# Designing a minibinder for an MnmC-like methyltransferase

The target is an MnmC-like methyltransferase domain-containing protein from Planctomycetota.

Target sequence: MTGWKPIPRVGKQDAYPTFYPQPSPRMPIPVRETFPTDREDLIVQVTDDGSLTLVRAGSDDAFHSGCGAASETWHVYLRNCGVSERLGLRKPTRVLEIGLGTSMAMLMTLDAAVAQDTVLDYVAVETDWISAATLQYLKPRDWTSRPGPVDTYLHFRRSLPEKVPPGTYRWRFDARRNVTIEVADVRQWSHEAERPFDAIYYDPFCCESAPELWTSDCFRSMRRAIRDTGKLTTYSCSRPVRDALEQAGWQVQRVPGPVGGKREVIIASPV

Starting binder: MEENLARIARMSTEELRELRAEIKEEAEEARELAEELRPRGGEAARIAREAFMTSGDLNFLAMLIQARLNRRR

Modelled complex:
């Protein structure tokens, strides 16, 4: 049993545990557990895959869908944006994230890069950078296979004030993995013109909460930041978002969303 | 509701530890196969990319299982 045959996508899925079954008939939506945080405006929600996210108290604005914060992050961002594959091939990888949120995508991406020993340059643009104290309510060590990424990130974040002024904040995890947090409005942020990104995670708050971030102008700015072979992915799949992307020079693919979540999400490729 | 997540939720702590161990072993086997095949190019390189993706998916599943084990303490 130790010798593996080649595993083509078609021929060998039956030999592995199936984590992502076929969609089943609709079940009643479960009541999701919540807990308070140190911020009166934020509560923790337990999502359906057991991972934790933040929700704004008194609204429907969650940082992740309730179907599974970690599952959404893995599926829509690490997997669909091609980052997991690129890191596994040990190709130096530059990632841009619009909307750092709970930092789950950044920490999962960093952990993957460390596991594969791949060069990573990660840039996140965020206006409300969650403090270390607030983040710890989410048990972020559960998001990574090793403690180093989370523990050193928390140390770095604690070295900064709870309300971080606009600016550029650089965290060198090690010689091969660097993270930059741009505390800024993405509409007023400029990227490094000489070093385009291989992948863009586009994850600000939804169009209802921040419509100004889902315009063709914003996506045109992203188009100038991406490599010709790169991808932009986002959980949103609404018609206005698809139209704005197309107007901005992106070819939009609608693809299946995470199991238990939205039916479709977006992969965008530059044209 | 996701049947695999429901099944994991009903498993005992010892069953989860065993499942996670099996998944980690399979992930490592997939990674090793991918490393073996990648330099051969052509069809072998395509299969290697699929094996790398499989290894990533399995490691993600192991992470979710570990998170459930952590919360049972």
């Amino acid at each position: 049993m130790t010798g593996w045959k080649p595993i083509p996508r078609v021929g060998k899925q039956d030999a592995y545990p199936t984590f992502y079954p076929q969609p089943s008939p609709r079940m009643p939506i479960p009541v999701r557990e919540t807990f308070p945080t140190d911020r009166e405006d934020l509560i923790v929600q337990v999502t359906d895959d057991g991972s934790l996210t933040l929700v704004r108290a008194g609204s429907d604005d969650a940082f992740h869908s309730g179907c599974g914060a970690a599952s959404e992050t893995w599926h829509v961002y690490l997997r669909n944006c091609g980052v997991s594959e690129r890191l596994g091939l040990r190709k130096p990888t530059r990632v841009l994230e619009i909307g750092l949120g709970t930092s789950m995508a950044m920490l999962m991406t960093l952990d993957a890069a460390v596991a594969q020993d791949t060069v990573l340059d990660y840039v996140a643009v965020e206006t409300d950078w969650i403090s270390a104290a607030t983040l710890q309510y989410l048990k972020p060590r559960d998001w990574t296979s090793r403690p180093g990424p989370v523990d050193t990130y928390l140390h770095f974040r604690r070295s900064l004030p709870e309300k971080v002024p606009p600016g550029t904040y650089r965290w060198r995890f090690d010689a091969r993995r660097n993270v930059t947090i741009e505390v800024a409005d993405v509409r007023q942020w400029s990227h490094e013109a000489e070093r385009p990104f291989d992948a863009i995670y586009y994850d600000p708050f939804c169009c209802e909460s921040a419509p100004e971030l889902w315009t063709s102008d914003c996506f045109r700015s992203m188009r100038r930041a991406i490599r010709d072979t790169g991808k932009l992915t986002t959980y949103s799949c609404s018609r206005p978002v698809r139209d704005a992307l197309e107007q901005a020079g992106w070819q939009v693919q609608r693809v299946p969303g995470p199991v238990g979540g939205k039916r479709e999400v977006i992969i965008a490729s530059p044209v | 509701m996701e049947e695999n997540l429901a099944r994991i939720a009903r498993m005992s702590t010892e069953e989860l530890r065993e499942l996670r161990a099996e998944i980690k072993e399979e992930a490592e086997e997939a990674r090793e196969l991918a490393e073996e095949l990648r330099p051969r190019g052509g069809e072998a390189a395509r299969i290697a990319r699929e094996a790398f993706m499989t290894s990533g998916d399995l490691n993600f599943l192991a992470m979710l299982i570990q998170a459930r084990l952590n919360r049972r303490r």

All structures and outcomes here come from computer predictions, and none has been confirmed by experiment.

## Helix 1 and the middle of helix 3

The first candidate put L5->Y and R49->S on the binder, and predicted binding rose sharply. In helix 1, L5 had rested against the target's F19 and D49. Tyrosine lay against D48 and D49 and hydrogen-bonded to S71, something leucine's side chain cannot do. In helix 3, S49 replaced a salt bridge to the target's E85 with a hydrogen bond. Neither mutation can be credited alone, and both were carried forward.

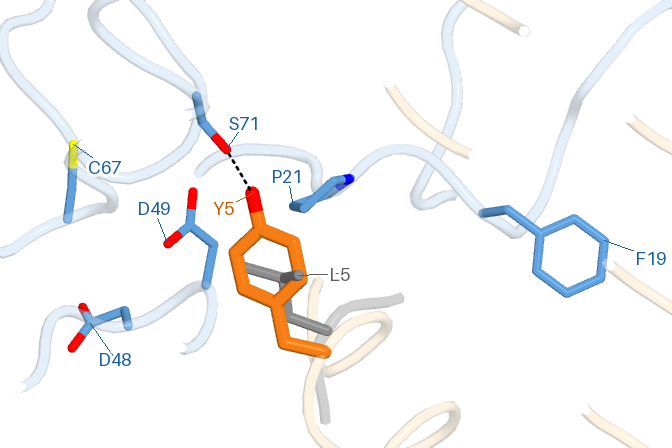
L5->Y near the target's F19, D48, D49 and S71, with the old side chain in gray, the new one in orange and target residues in blue. Each close-up shows one of several predicted models, with close polar atoms joined by dashes; a bond that most other predictions lack is treated as absent in the text.

With D57->F in helix 3, the binder was modelled to hold the target far more loosely. Aspartate had formed a hydrogen bond to the target's W74 and a salt bridge with R79. Phenylalanine nestled against Y16, F19 and W74, but those aromatic contacts apparently could not make up for the polar ones. D57 stayed.

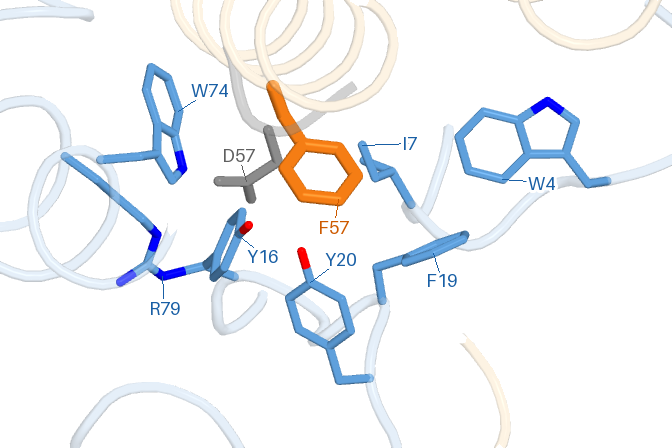
D57->F among the target's Y16, F19, W74 and R79.

The E2->M variant was predicted to be about as good a binder as the best design so far. At the start of helix 1, glutamate had only grazed the target's P21, and methionine found no lasting partner. The mutation was left behind.

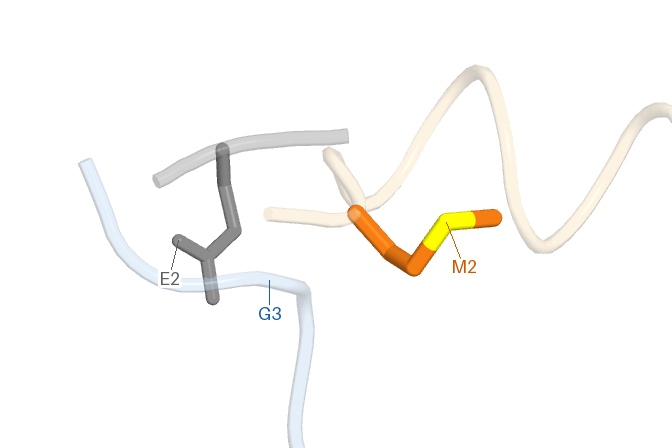
E2->M near the target's G3, with the old binder laid onto the new pose.

## Helix 2 and the flanking positions

For E35->D in helix 2, the computed effect on binding was favorable. The residue's own contacts do not explain it: glutamate had brushed the target's G88, and the shorter aspartate held on to nothing consistently. The gain may have come from the binder settling differently, as its R31 found a hydrogen bond to the target's Q116 and its F52 traded contact with L89 for E85. D35 was kept.

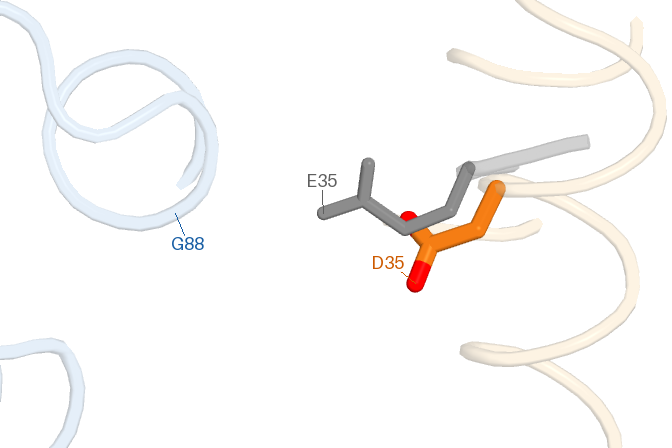
E35->D beside the target's G88.

Once N4->Y and M63->R were in the sequence, expected affinity was essentially unchanged. In helix 1, tyrosine gave up N4's hydrogen bond to the backbone of the target's T18 and only skimmed the surface. In helix 3, arginine's long chain preserved methionine's contacts with the target's W143 and T144 and added a hydrogen bond to S145. The effects may have cancelled or both been small, and neither mutation was retained.

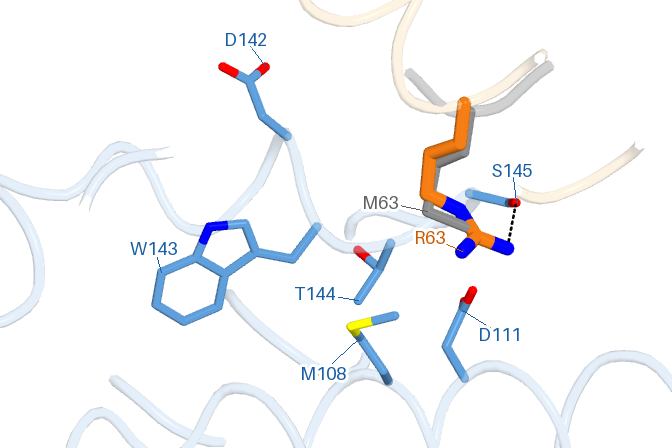
M63->R next to the target's W143, T144 and S145.

Pairing N4->F with R68->E sent predicted binding steeply down. Phenylalanine lost the bond to the target's T18, and neither new residue made a stable contact. The binder's Y5 and R31 also lost their hydrogen bonds to S71 and Q116. R68, in helix 3, had hovered by the target's acidic D48 and D49, so a glutamate there may have been repelled, though it was never tested alone. Both mutations were dropped.

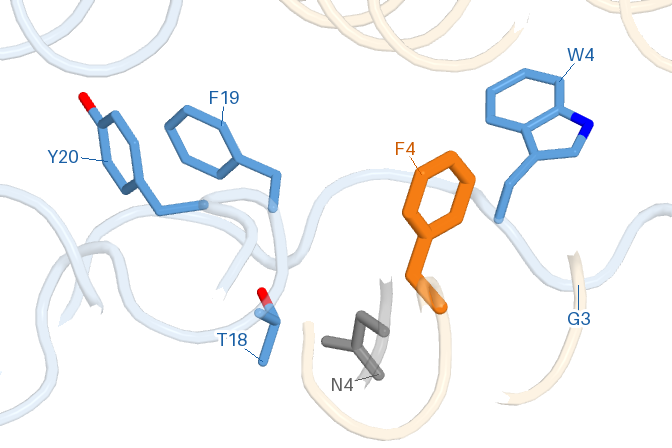
N4->F near the target's W4, T18, F19 and Y20.

## Along helix 3

D57->F was tried again, now alongside D35, and the binder was predicted to grip the target much more weakly. This time the model could not place it reliably, so there were no new contacts to interpret. Losing the bonds to the target's W74 and R79 remained the likely cause, and aspartate stayed.

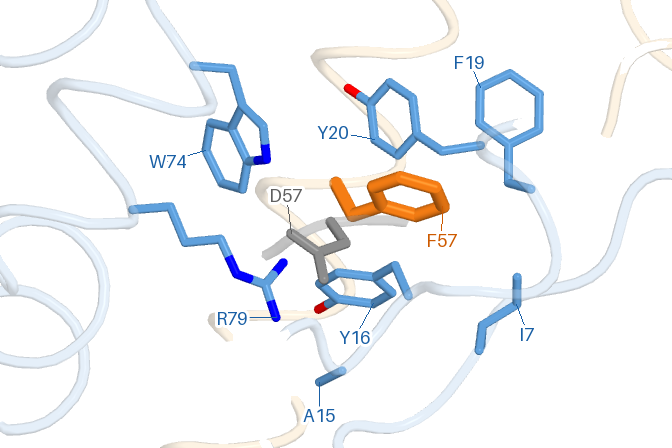
D57->F with the target's Y16, F19, W74 and R79.

The A67->Q variant came out as a weaker predicted binder than the best design so far. Alanine had simply touched the target's D142. Glutamine kept that contact, reached S51 and hydrogen-bonded to the backbone of G50. But the binder moved, and its R31 lost the bond to Q116, so the local gain may have come at a cost elsewhere. This candidate was set aside.

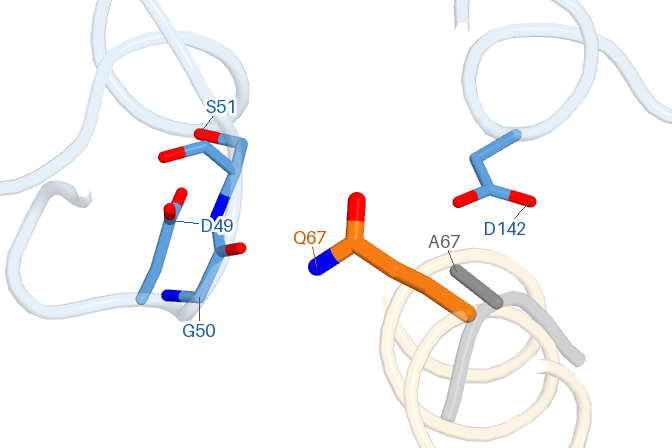
A67->Q among the target's D49, G50, S51 and D142.

T54->L and A67->D together drew a strongly unfavorable binding prediction. The binder's T54 had made no regular contact, while A67 sat against the target's D142. Putting one negative charge beside another is a plausible cause, but the modelled complex was too uncertain to confirm that or to clear the leucine. Neither mutation was kept.

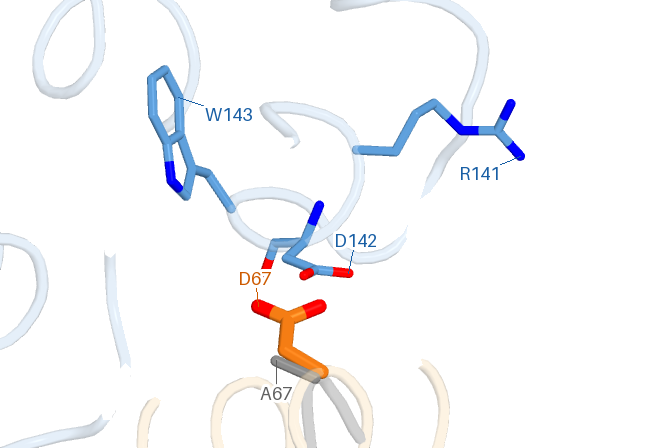
A67->D by the target's R141, D142 and W143, with the variant laid onto the earlier design's pose.

With Y5->R and R71->N, computed affinity was far lower. Arginine at position 5 lost tyrosine's hydrogen bond to the target's S71 and bonded instead to the backbone of C67 and V259. Near the end of helix 3, uncharged N71 exchanged a salt bridge with the target's D142 for a hydrogen bond to the backbone of G50. The binder's R31 and S49 lost hydrogen bonds too. Either mutation could have been responsible, and both were discarded.

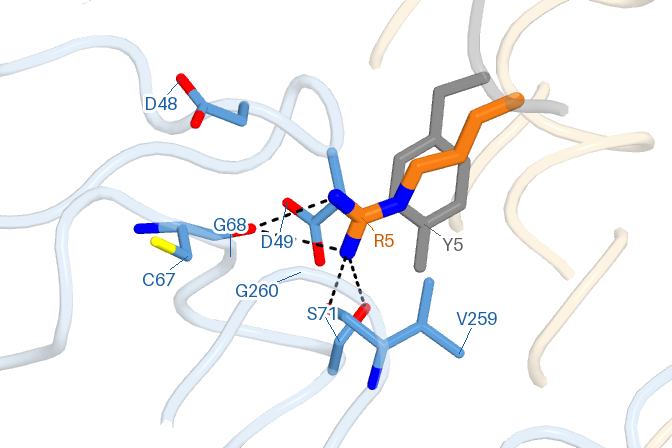
Y5->R near the target's D49, C67, S71 and V259.

Combining F52->I with A67->Q raised predicted binding. F52, in helix 3, had lain across the target's S84, E85 and G88, whereas the smaller, branched isoleucine sat against G88 and the hydrophobic L89. Q67 reached beyond alanine's contact with D142 to touch G50 and S51 and bond to the backbone of D49. Helix 2 also engaged further, with D35 forming a salt bridge to the target's R90 and R38 bonding to the backbone of L89.

Since A67->Q alone had lowered the prediction, isoleucine made the difference in this pairing, perhaps by letting both regions seat at once. Whether it would help without glutamine was not tested. Both mutations were carried forward.

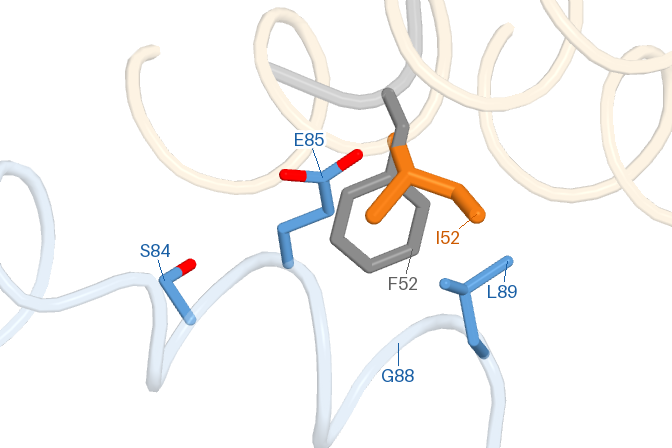
F52->I against the target's S84, E85, G88 and L89.

## Around the target's D49 and the interface rim

Given I8->M and L64->F, the binder was expected to bind far less tightly. Position 8, in helix 1, made no sustained contact before or after. In helix 3, phenylalanine touched the target's D49 just as leucine had, but the binder's Y5 lost its bond to S71 and I52 came away from L89. The bulky ring may have nudged the binder out of place, although methionine could have contributed. The pair was dropped.

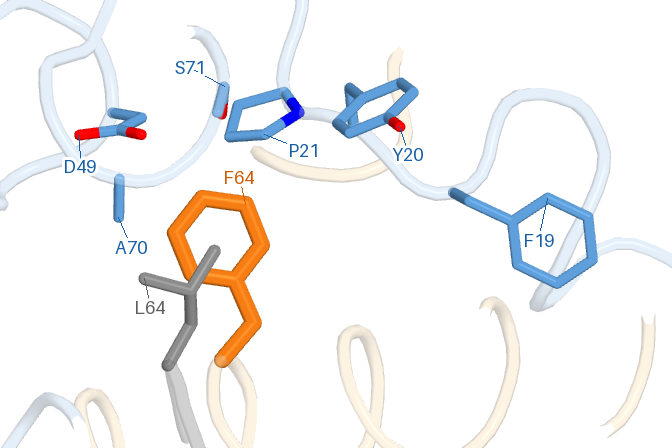
L64->F near the target's F19, D49, A70 and S71.

The R7->Q variant was modelled as roughly equal to the best design so far. Neither side chain at this helix 1 position engaged the target consistently, which suggests that its charge mattered little. R7 remained.

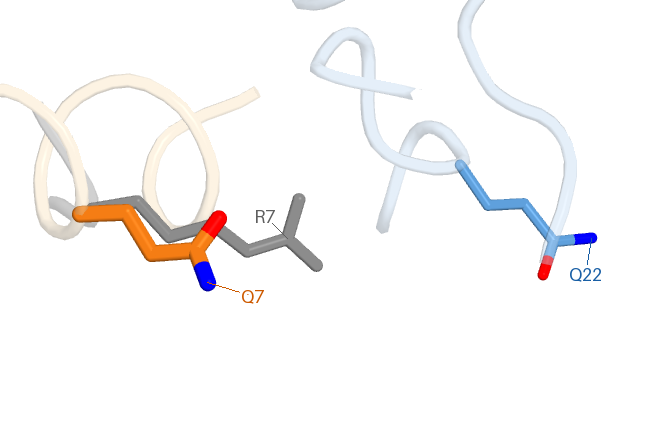
R7->Q near the target's Q22.

For R38->Y with N70->R, the predicted effect on binding was neutral. In helix 2, tyrosine still touched the target's L89 but lost the hydrogen bond to its backbone. In helix 3, R70 replaced a hydrogen bond to the target's D142 with a salt bridge and also bonded to the backbone of R141. A gain may have offset a loss, and neither mutation was adopted.

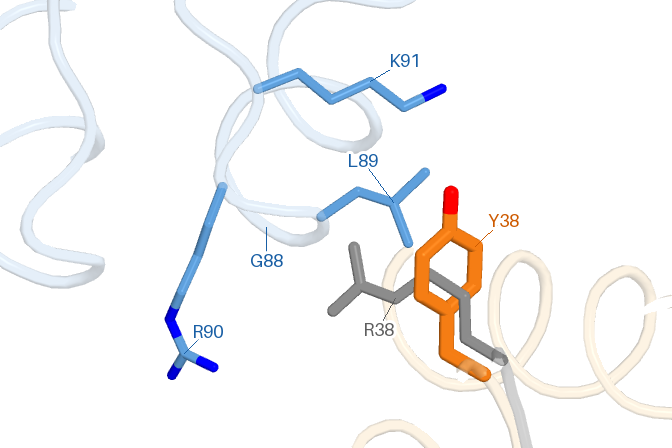
R38->Y beside the target's G88, L89 and R90.

Once L64->I was in place, computed affinity held about level. Isoleucine met the target's D49 as leucine had, consistent with a site that accepts either of these similarly sized side chains. Leucine was retained.

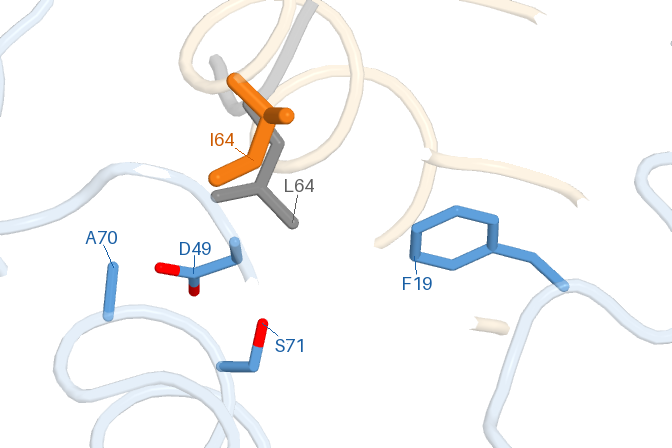
L64->I near the target's F19, D49, A70 and S71.

N4->S left predicted binding flat. Serine lost the hydrogen bond to the target's T18 backbone and made only glancing contact with Y20 and P21. That bond therefore seemed dispensable, and its loss probably did not explain the earlier drop with N4->F and R68->E. The binder kept N4.

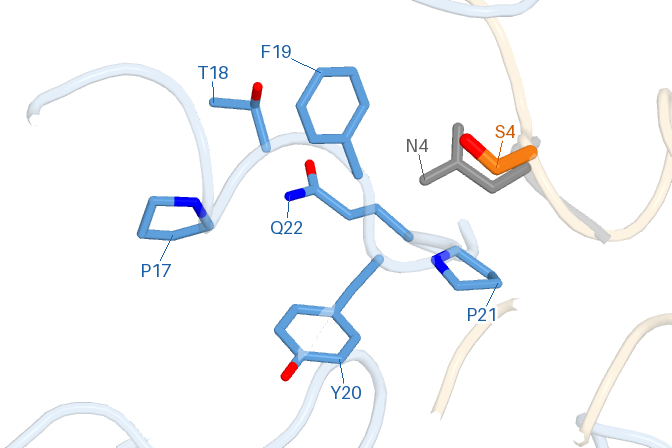
N4->S near the target's T18, Y20 and P21.

## The whole interface

The best design overall carried L5->Y, E35->D, R49->S, F52->I and A67->Q. It was predicted to bind far better than the starting design, with a confidently modelled interface.

Final binder: MEENYARIARMSTEELRELRAEIKEEAEEARELADELRPRGGEAARIASEAIMTSGDLNFLAMLIQQRLNRRR

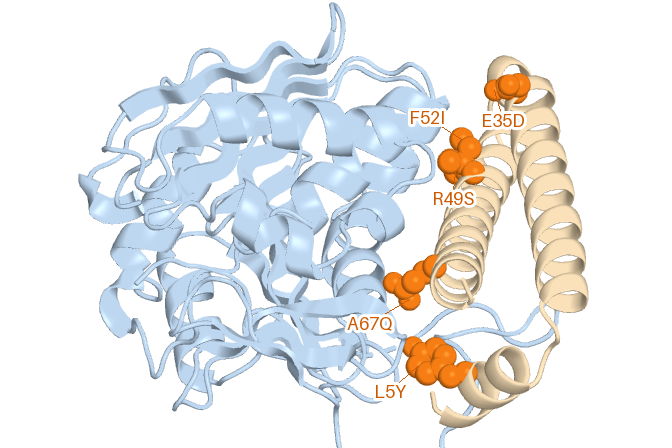
The final complex, with the target in pale blue, the binder in pale orange and the side chains that differ from the start as orange spheres.

The predictions favor a helix 3 anchored by aspartate at binder position 57, bonded to the target's W74 and R79. Nearby, the binder's F60, L61 and M63 supply hydrophobic contact with the target's W74 and M108, F19, and W143 respectively, though F60 and L61 were never varied. Position 64 suits a medium-sized aliphatic side chain. Further along, polar N70 and positive R71 meet the target's D142, and glutamine at 67 is favored when paired with isoleucine at 52, which rests against the target's G88 and L89.

On the other helices, the predictions favor tyrosine at 5, reaching the target's S71, introduced together with serine at 49 on helix 3. They also favor aspartate at 35, facing the target's R90. Binder positions 2 and 7 appear tolerant, and position 4 accepts serine.

The clearest thing to avoid is phenylalanine in place of D57. Paired mutations also suggest, less firmly, avoiding acidic side chains at 67 and 68 near the target's aspartates, a bulky ring at 64, and giving up Y5 and R71 together.